The target is a DUF695 domain-containing protein from Psychrobacter phenylpyruvicus.

Target sequence: MNLFEFSTEDYCSEERISAEFNKYFKNMIMLVDHDKFWDLLDNATIEDKMIAIDVGDNRDDYDNTSSNHETYVSGYSSFDDITILKEFYRYLSKELNTEVAFNGFTEEASGYLYLFNQQQKLYEACLEVNEDGKNIIVPNKELPS

Starting minibinder sequence: MTIREFLEMFPLLKIAAAASLPEIMREIGGEEVDPNDPDEVRKAVKRVLEVIERARAERRAAR

Modelled complex:
């Protein structure tokens, strides 16, 4: 079981993210409610690959917008190899026509940020804090994708 | 580890939490998380998100 997170530059509702998830993964990975995920995990019926997500709206910080990325997503997987999500993030950047940032998948990459831009180019990203205290996710170095 | 240290493991959560950090520290700042226990980690993320959502709702209501 693994934790993952990603964000989108433009706001995207939980309904839309869920729809795109189901469209991309179809029957390979099932998106479930948090309540069902934990019950299934506890009951040893977890033969299928499952993910549960929580979607937050960073615009809800009112005059103290926390990020240039308006959507935050936290997720849990029933399976270990979450590198399949990298291609989903690329897909999202195309379908939503927006920047998609995500945390690295390995211990060595933990604390590093990556993103796909609107042209599906992959970058190592960094955090900058502007003069207003807002966190700005900035592409730093283009990577082979 | 402390909640403050825990947020460093999740840079995007840390960013989402920034505007609500006073509320997080007041409500759950005394909690510790074993980073090697997946159940504690997911519960900590959930608690942080719950505080964030409540703080955001209160700010919306005050507008």
């Amino acid at each position: 079981m693994n934790l993952f997170e990603f964000s989108t530059e433009d706001y995207c509702s939980e309904e839309r993210i869920s729809a795109e998830f189901n469209k991309y993964f179809k029957n390979m990975i099932m998106l479930v409610d948090h309540d069902k995920f934990w019950d299934l995990l506890d009951n040893a019926t977890i033969e299928d690959k499952m993910i549960a997500i929580d979607v937050g709206d960073n615009r809800d910080d009112y005059d103290n917008t926390s990020s240039n990325h308006e959507t935050y997503v936290s997720g849990y997987s029933s399976f270990d190899d979450i590198t399949i999500l990298k291609e989903f993030y690329r897909y999202l950047s195309k379908e939503l026509n927006t920047e998609v940032a995500f945390n690295g998948f390995t211990e060595e990459a933990s604390g590093y940020l990556y993103l796909f831009n609107q042209q599906q180019k992959l970058y190592e990203a960094c955090l900058e804090v502007n003069e207003d205290g807002k966190n700005i996710i900035v592409p730093n170095k283009e990577l082979p994708s | 580890m402390t909640i403050r240290e825990f947020l460093e493991m999740f840079p995007l959560l840390k960013i989402a939490a920034a505007a609500s950090l006073p509320e997080i520290m007041r409500e759950i700042g005394g909690e510790e998380v074993d980073p090697n226990d997946p159940d504690e980690v997911r519960k900590a993320v959930k608690r942080v998100l719950e505080v964030i959502e409540r703080a955001r709702a209160e700010r919306r209501a005050a507008r």

All structures and binding effects described here come from computation rather than measurement.

## Candidate 1: T2N

Q: Binder Thr2 sits in a loop and has no steady contact with the target. Suppose T2N is introduced. What happens to binding?

A: It is predicted to improve. Asn2 makes no lasting contact either, so the interface does not explain the gain. This candidate becomes the template, the best design so far, on which further replacements are made.

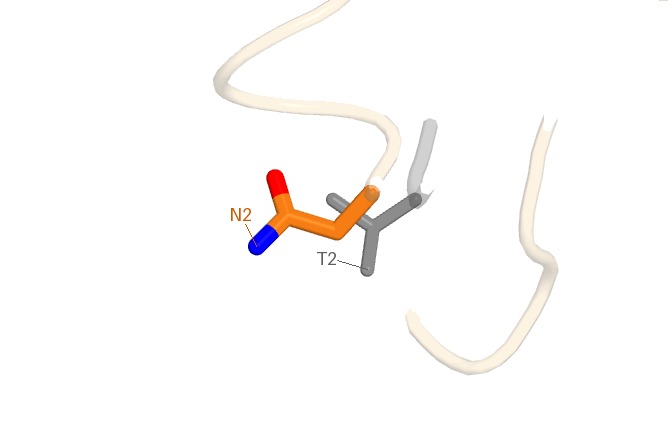
T2N, with no target residue near enough to draw; close-ups show old side chains in gray, new ones in orange and target residues in blue. Only one of the repeated predictions is pictured each time, with dashes for its possible hydrogen bonds; a bond that most other predictions lack is treated as absent in the text.

## Candidate 2: L12G and R63W

Q: Binder Leu12, in helix 2, forms a backbone hydrogen bond to target Glu5 and nestles among Glu5, Phe6, Ser7, Tyr72, Ala101, Phe102, Leu113 and Ile137. The binder's terminal Arg63 rests on target Tyr62. Could you check whether L12G with R63W gives the target a stronger partner?

A: No, a far weaker one is predicted. The binder adopts a different pose, with the Gly12 backbone bonding to target Asn2 and Asp80, and Trp63 lying against Ile137. Losing the leucine anchor is a plausible cause, though the replacements cannot be separated.

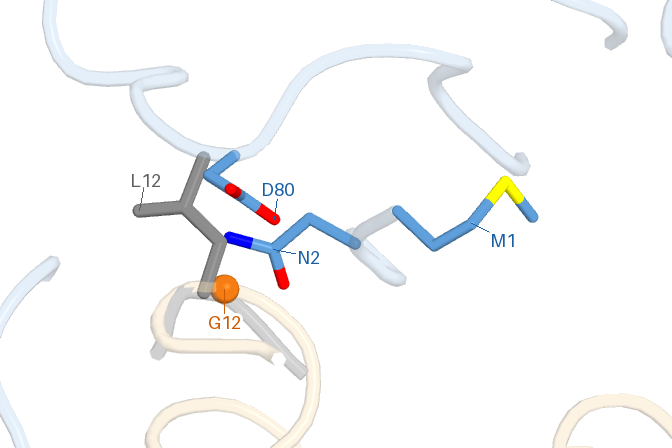
L12G with target Met1, Asn2 and Asp80, the template overlaid on the candidate's pose.

## Candidate 3: P11D and R60Y

Q: Binder Pro11, in helix 2, touches target Asn103, Gly111 and Leu113. Binder Arg60, in helix 4, forms a salt bridge with target Asp60 and leans on Tyr62. Is the P11D and R60Y candidate likely to gain or lose affinity?

A: It is expected to lose a great deal, and no reliable bound arrangement emerges. Placing a charge beside target Leu113 could be costly, as could giving up the salt bridge.

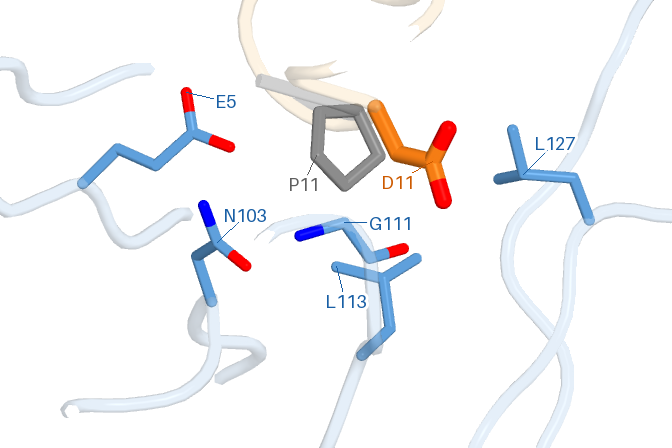
P11D, overlaid on the template's pose, with target Glu5, Asn103, Gly111, Leu113 and Leu127.

## Candidate 4: V41I

Q: Binder Val41, in helix 4, touches target Leu3. What happens to binding if V41I is introduced?

A: Little change is predicted, and the template keeps valine. Ile41 still meets target Leu3, while binder Leu12 loses touch with Ser7. The extra carbon seems to fit without adding anything useful.

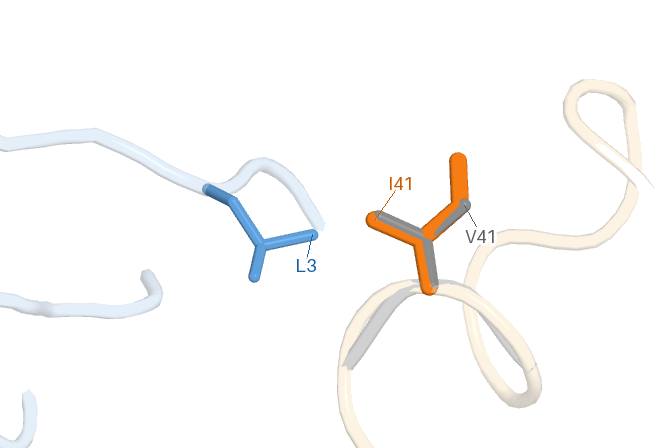
V41I beside target Leu3.

## Candidate 5: R56K

Q: Binder Arg56, in helix 4, hydrogen-bonds to target Asn58 and the Asp57 backbone, lies against Asp60 and forms a salt bridge with Asp61. Does R56K make a stronger partner than the template?

A: No, it is modelled as weaker. Lys56 pairs with target Asp57, bonds to the backbones of target Asp57 and Arg59 and still touches Asp60, but gives up Asn58 and Asp61. Elsewhere, binder Pro38 and Asp39 reach target Trp38, while binder Met9, Pro11 and Leu12 lose contacts. Charge alone appears insufficient: arginine's broad, branched tip probably joins partners that lysine cannot span.

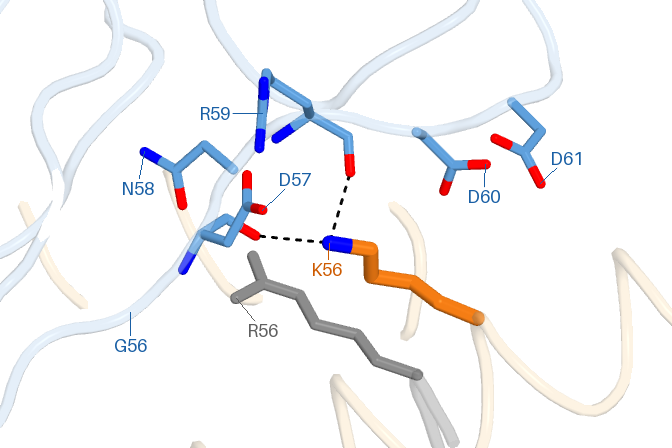
R56K with target Gly56, Asp57, Asn58, Arg59, Asp60 and Asp61.

## Candidate 6: I15L and R26E

Q: Binder Ile15, in helix 2, contacts target Ser67, Leu127 and Ile137, while binder Arg26, in helix 3, has no steady partner on the target. Is affinity likely to rise or fall with I15L and R26E?

A: It is predicted to rise, and both replacements enter the template. Leu15 keeps those neighbors and adds target Asn135, while binder Phe10 reaches Phe105 and binder Arg42 reaches Leu3. Leucine may fit this partly nonpolar patch better, but Glu26 could contribute despite making no steady contact.

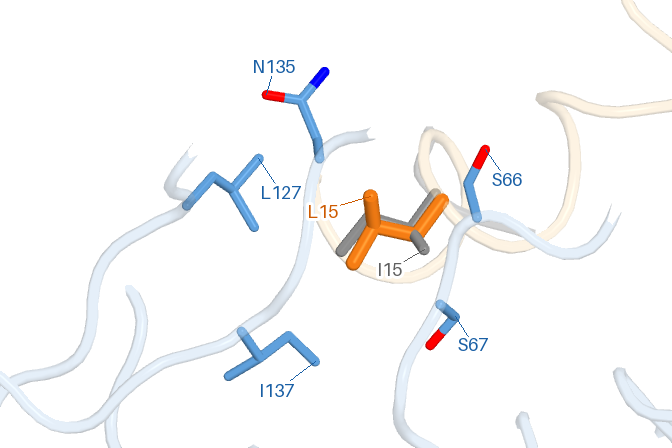
I15L with target Ser66, Ser67, Leu127, Asn135 and Ile137.

## Candidate 7: R60W

Q: Binder Arg60 pairs with target Asp60 and rests on Tyr62. Suppose R60W is introduced alone. How does binding respond?

A: It is predicted to weaken sharply. Trp60 only grazes target Tyr62, and the salt bridge disappears. Binder Met9, Phe10 and Leu12 also lose target Asn103, Phe105 and Ile137, respectively. A bulky neutral ring seems a poor substitute for a positive charge beside this acidic stretch.

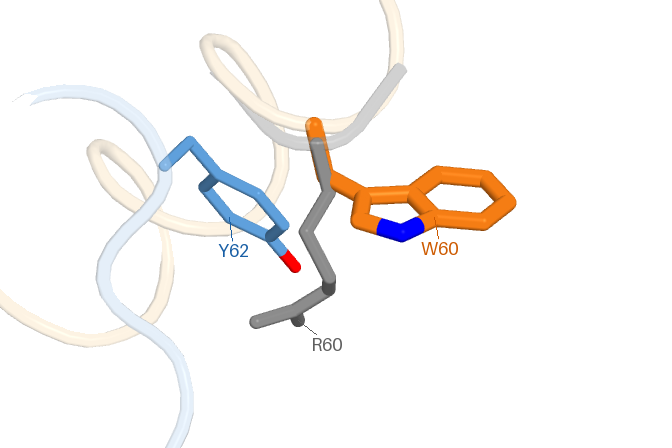
R60W with target Tyr62, the template overlaid on the candidate's pose.

## Candidate 8: P11L and R42T

Q: Binder Pro11 sits against target Asn103, Gly111 and Leu113. Binder Arg42, in helix 4, lies across target Met1, Leu3, Trp38 and Tyr76. Could you check whether P11L with R42T makes a stronger partner?

A: No, the prediction is a much weaker one whose placement is uncertain. Threonine is probably too short to cover the aromatic surface that arginine reaches, and proline's rigidity may also be missed.

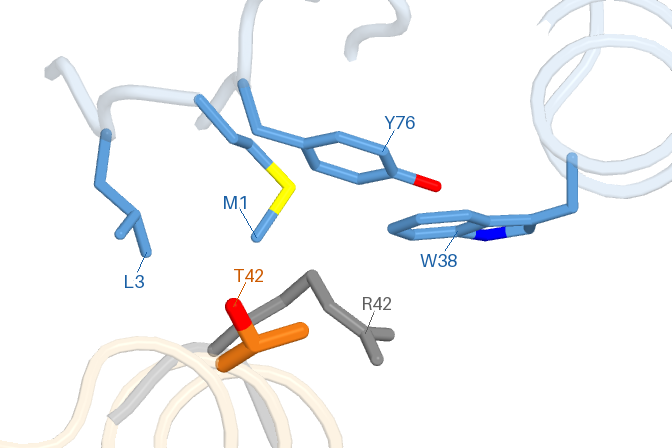
R42T, overlaid on the template's pose, with target Met1, Leu3, Trp38 and Tyr76.

## Candidate 9: L49Y

Q: Binder Leu49, in helix 4, touches Asp54 and Tyr72 on the target's strands. Is the L49Y candidate likely to gain or lose affinity?

A: A large loss is computed. Tyr49 keeps target Tyr72, trades Asp54 for Gly56 and hydrogen-bonds to Asn58. Binder Leu12 loses target Ile137, binder Ala16 loses Tyr72, and binder Ala19 shifts from Asp61 to Thr65. The larger ring probably nudges helix 2 out of place, a cost that even a new salt bridge from binder Arg63 to target Asp63 does not repay.

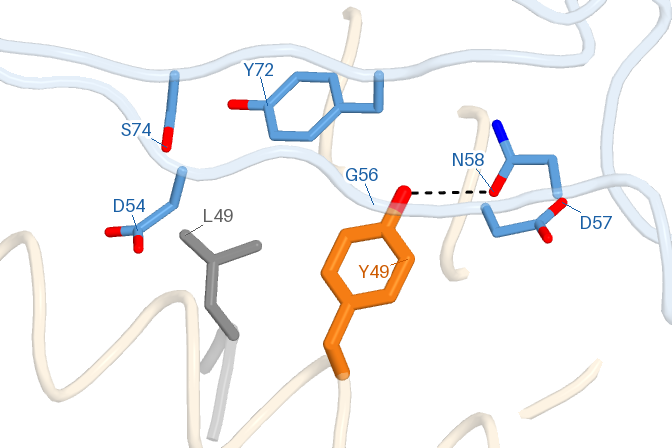
L49Y with target Asp54, Gly56, Asp57, Asn58, Tyr72 and Ser74.

## Candidate 10: F10M and L15K

Q: Binder Phe10, in a loop, touches target Glu5 and Phe105. Binder Leu15 meets target Ser67, Leu127, Asn135 and Ile137. Suppose F10M and L15K are introduced. What happens to binding?

A: It is expected to weaken greatly, with no dependable placement on the target. Lysine would bring a charge to nonpolar Leu127 and Ile137, and methionine would remove an aromatic contact with Phe105. Either could be responsible.

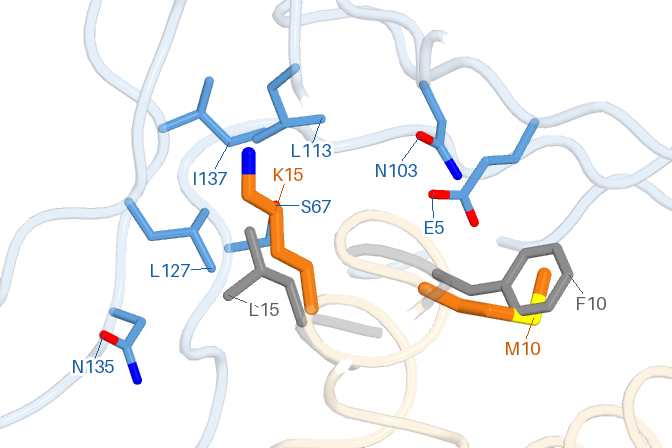
L15K and F10M, overlaid on the template's pose, with target Glu5, Ser67, Asn103, Leu113, Leu127, Asn135 and Ile137.

## Candidate 11: R4E and F6L

Q: Binder Arg4 and Phe6, both in helix 1, make no steady contact with the target. Do R4E and F6L give it a stronger partner than the template?

A: Yes, a stronger one is predicted, and both replacements are carried forward. Neither Glu4 nor Leu6 engages the target consistently, so contacts leave the gain unexplained. An effect on the binder's own fold or charge is possible.

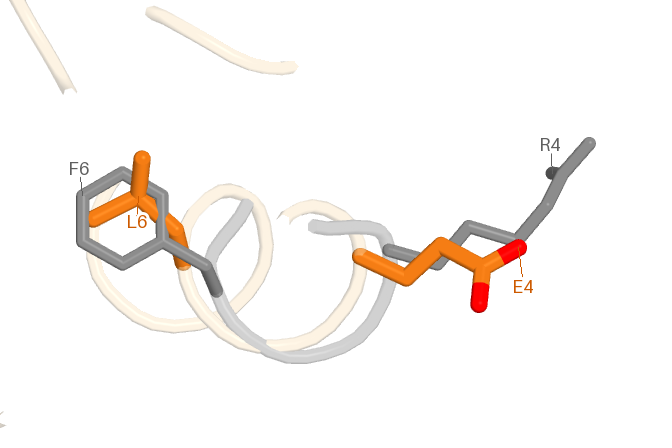
R4E and F6L, with no target residue near enough to draw.

## Candidate 12: A19Y and E53K

Q: Binder Ala19, in a loop, touches target Asp61 and Asn64, while binder Glu53, in helix 4, has no lasting target contact. Is affinity likely to rise or fall with A19Y and E53K?

A: It is predicted to fall. Tyr19 lies against target Asp61 and Ser66, and Lys53 forms a salt bridge with Asp54 and a hydrogen bond to the Val55 backbone. However, binder Arg59 loses target Tyr62. Tyrosine may crowd the target's loop, or Lys53 may compete with binder Lys46, which already pairs with Asp54.

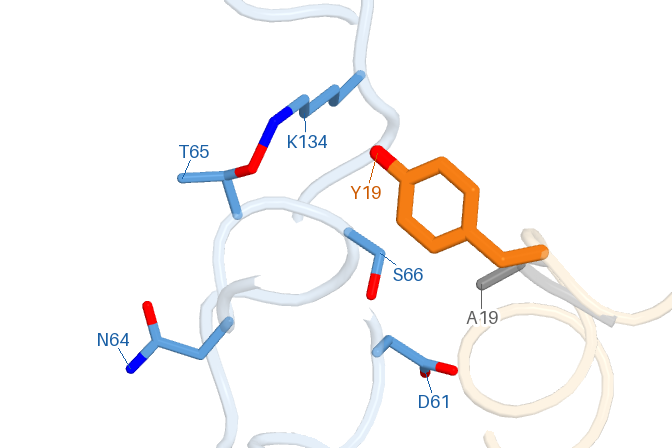
A19Y with target Asp61, Asn64, Thr65, Ser66 and Lys134.

## Candidate 13: F10W and L12V

Q: Binder Phe10 now touches target Leu3, Glu5 and Phe105. Binder Leu12 fills the pocket formed by target Glu5, Phe6, Tyr72, Ala101, Phe102, Leu113 and Ile137. What happens to binding if F10W and L12V are introduced?

A: A steep decline is predicted, and the binder cannot be positioned reliably. Valine may underfill the pocket, while tryptophan may be too large for its own site.

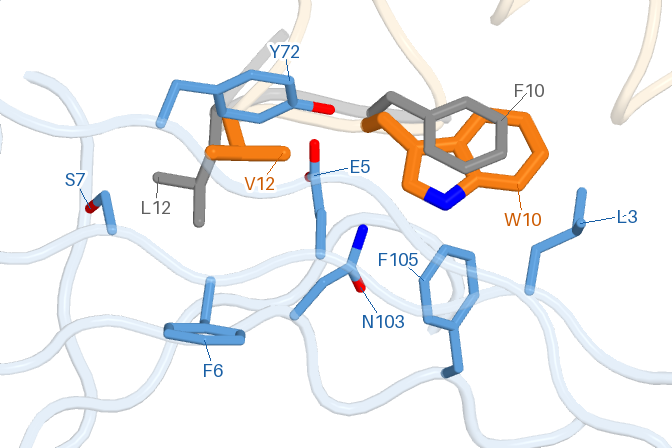
L12V and F10W, overlaid on the template's pose, with target Leu3, Glu5, Phe6, Ser7, Tyr72, Asn103 and Phe105.

## Candidate 14: L12I and L13R

Q: Binder Leu12 and its helix 2 neighbor Leu13 both touch target Tyr72 and form backbone hydrogen bonds to Glu5. Could you check whether L12I with L13R makes a stronger partner?

A: No, a far weaker one is expected, with no well-defined bound pose. Isoleucine branches closer to the backbone and may fit the pocket badly. Alternatively, arginine may disturb the arrangement around target Glu5 and Tyr72.

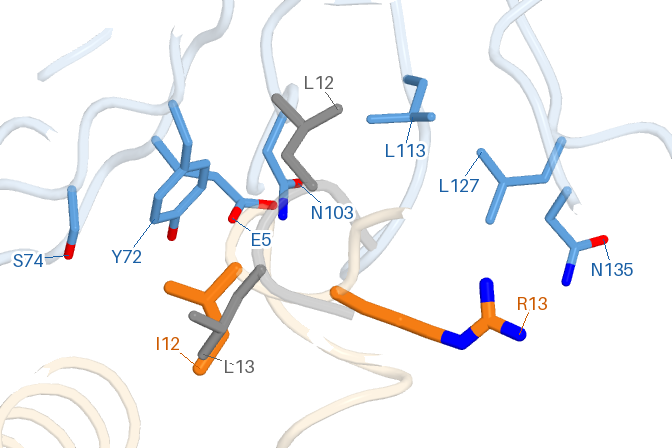
L12I and L13R, overlaid on the template's pose, with target Glu5, Tyr72, Ser74, Asn103, Leu113, Leu127 and Asn135.

## Candidate 15: F10V and P11T

Q: Binder Phe10 covers target Leu3, Glu5 and Phe105, and binder Pro11 rests on target Leu113. Is the F10V and P11T candidate likely to gain or lose affinity?

A: It is computed to lose heavily, and its position on the target is unresolved. Removing both the aromatic ring and the rigid proline may reshape the entry to helix 2, which presents binder Leu12 to its pocket.

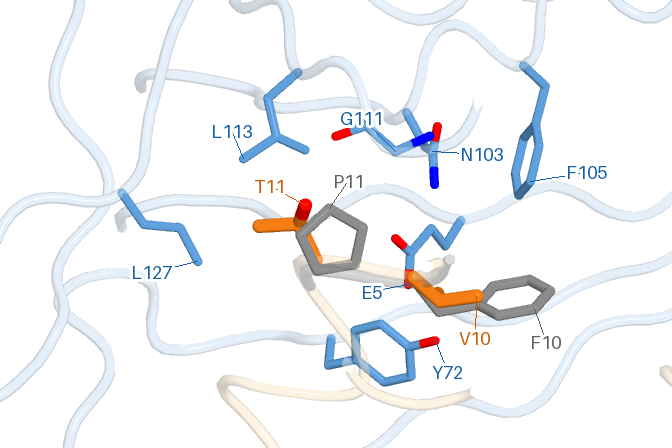
P11T and F10V, overlaid on the template's pose, with target Glu5, Tyr72, Asn103, Phe105, Gly111, Leu113 and Leu127.

## Candidate 16: L12Q and A16G

Q: Binder Leu12 occupies its largely nonpolar pocket, and binder Ala16, a helical turn later, touches target Tyr72. Suppose L12Q and A16G are introduced. How does binding respond?

A: It is predicted to become much weaker, and no trustworthy complex results. Burying glutamine's polar amide is probably costly, while glycine removes a methyl group and may loosen the helix.

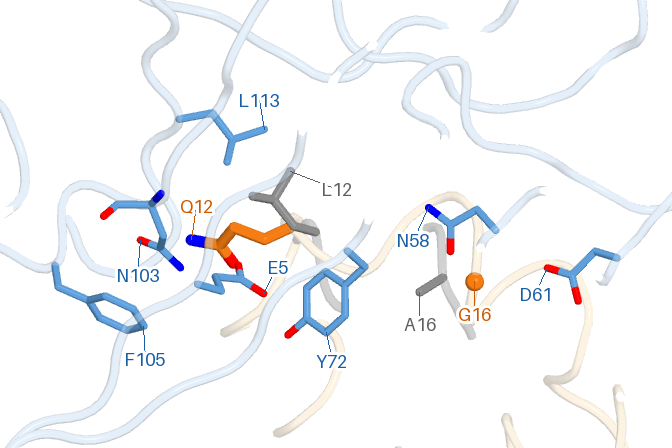
L12Q and A16G, overlaid on the template's pose, with target Glu5, Asn58, Asp61, Tyr72, Asn103, Phe105 and Leu113.

## Candidate 17: M9S and L12R

Q: Binder Met9, in helix 1, makes a backbone hydrogen bond to target Asn103, and binder Leu12 sits in the pocket beside target Phe102. Do M9S and L12R give the target a stronger partner?

A: No, the candidate is modelled as far weaker and lacks a convincing pose. Serine could in principle keep a backbone bond, so arginine's length and charge in the pocket are the likelier problem, though neither replacement is tested alone.

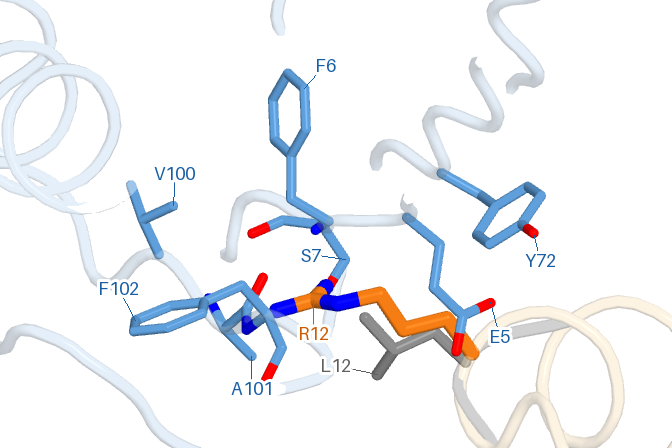
L12R, overlaid on the template's pose, with target Glu5, Phe6, Ser7, Tyr72, Val100, Ala101 and Phe102.

## Candidate 18: V45S and R59F

Q: In the binder's helix 4, Val45 just brushes target Ser74, while Arg59 forms a salt bridge with target Asp61 and leans on Tyr62. Is affinity likely to rise or fall with V45S and R59F?

A: It is expected to fall a long way. Ser45 has no steady target contact, and Phe59 lies against target Asp60, Asp61 and Tyr62 without a balancing charge. Binder Phe10, Arg42 and Arg56 lose target Phe105, Met1 and Asp60, respectively. The missing salt bridge may matter, and serine may also destabilize the helix.

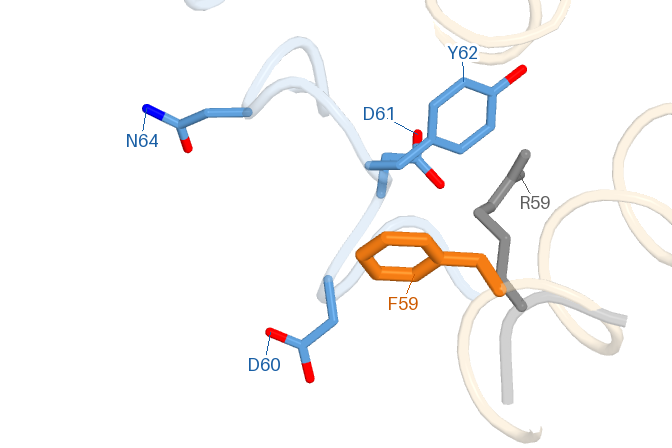
R59F with target Asp60, Asp61, Tyr62 and Asn64.

## The resulting design

Candidate 11 is the best overall. It carries T2N, R4E, F6L, I15L and R26E, has a confidently modelled interface, and is predicted to bind far better than the starting design. Of these replacements, only I15L steadily touches the target.

Final sequence: MNIEELLEMFPLLKLAAAASLPEIMEEIGGEEVDPNDPDEVRKAVKRVLEVIERARAERRAAR

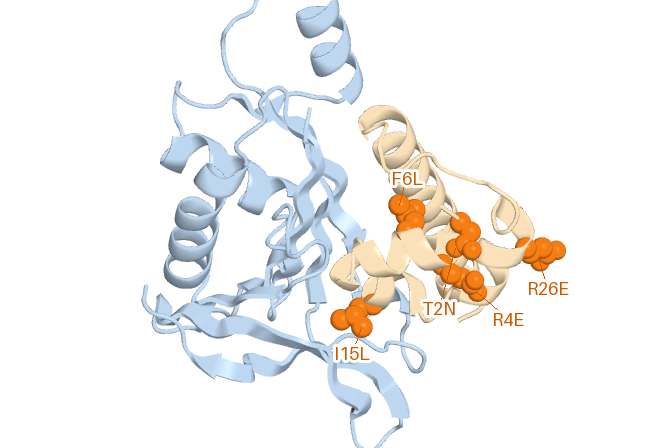
The whole final complex, with the target in pale blue, the binder in pale orange and side chains that differ from the start as orange spheres.

## What this target wants from a binder

The predictions favor a closely fitted nonpolar segment around the start of helix 2. Binder Leu12 fills the pocket that includes target Phe6, Tyr72, Phe102 and Leu113, and the backbone at binder positions 12 and 13 bonds to target Glu5. Around this anchor, the favored binder has aromatic Phe10, rigid Pro11, leucines at 13 and 15, and small alanines at 16 and 19. Every candidate altering positions 10, 11 or 12 fares far worse, although each carries a second replacement, so the evidence is firmer for the segment than for any single residue.

Along helix 4, the predictions favor arginines at 56, 59 and 60, facing target Asp60 and Asp61. Single replacements support this at 56, where even lysine falls short, and at 60, where tryptophan is very costly. Position 49 suits leucine much better than tyrosine, position 41 accepts valine or isoleucine, and the long Arg42 appears useful against target Trp38 and Tyr76.

The predictions argue against polar or charged side chains in the nonpolar anchor, aromatic rings in place of salt-bridging arginines, and extra bulk that gains local contacts while displacing others. They favor keeping this interface largely intact and exploring conservative replacements within it, or positions away from the target.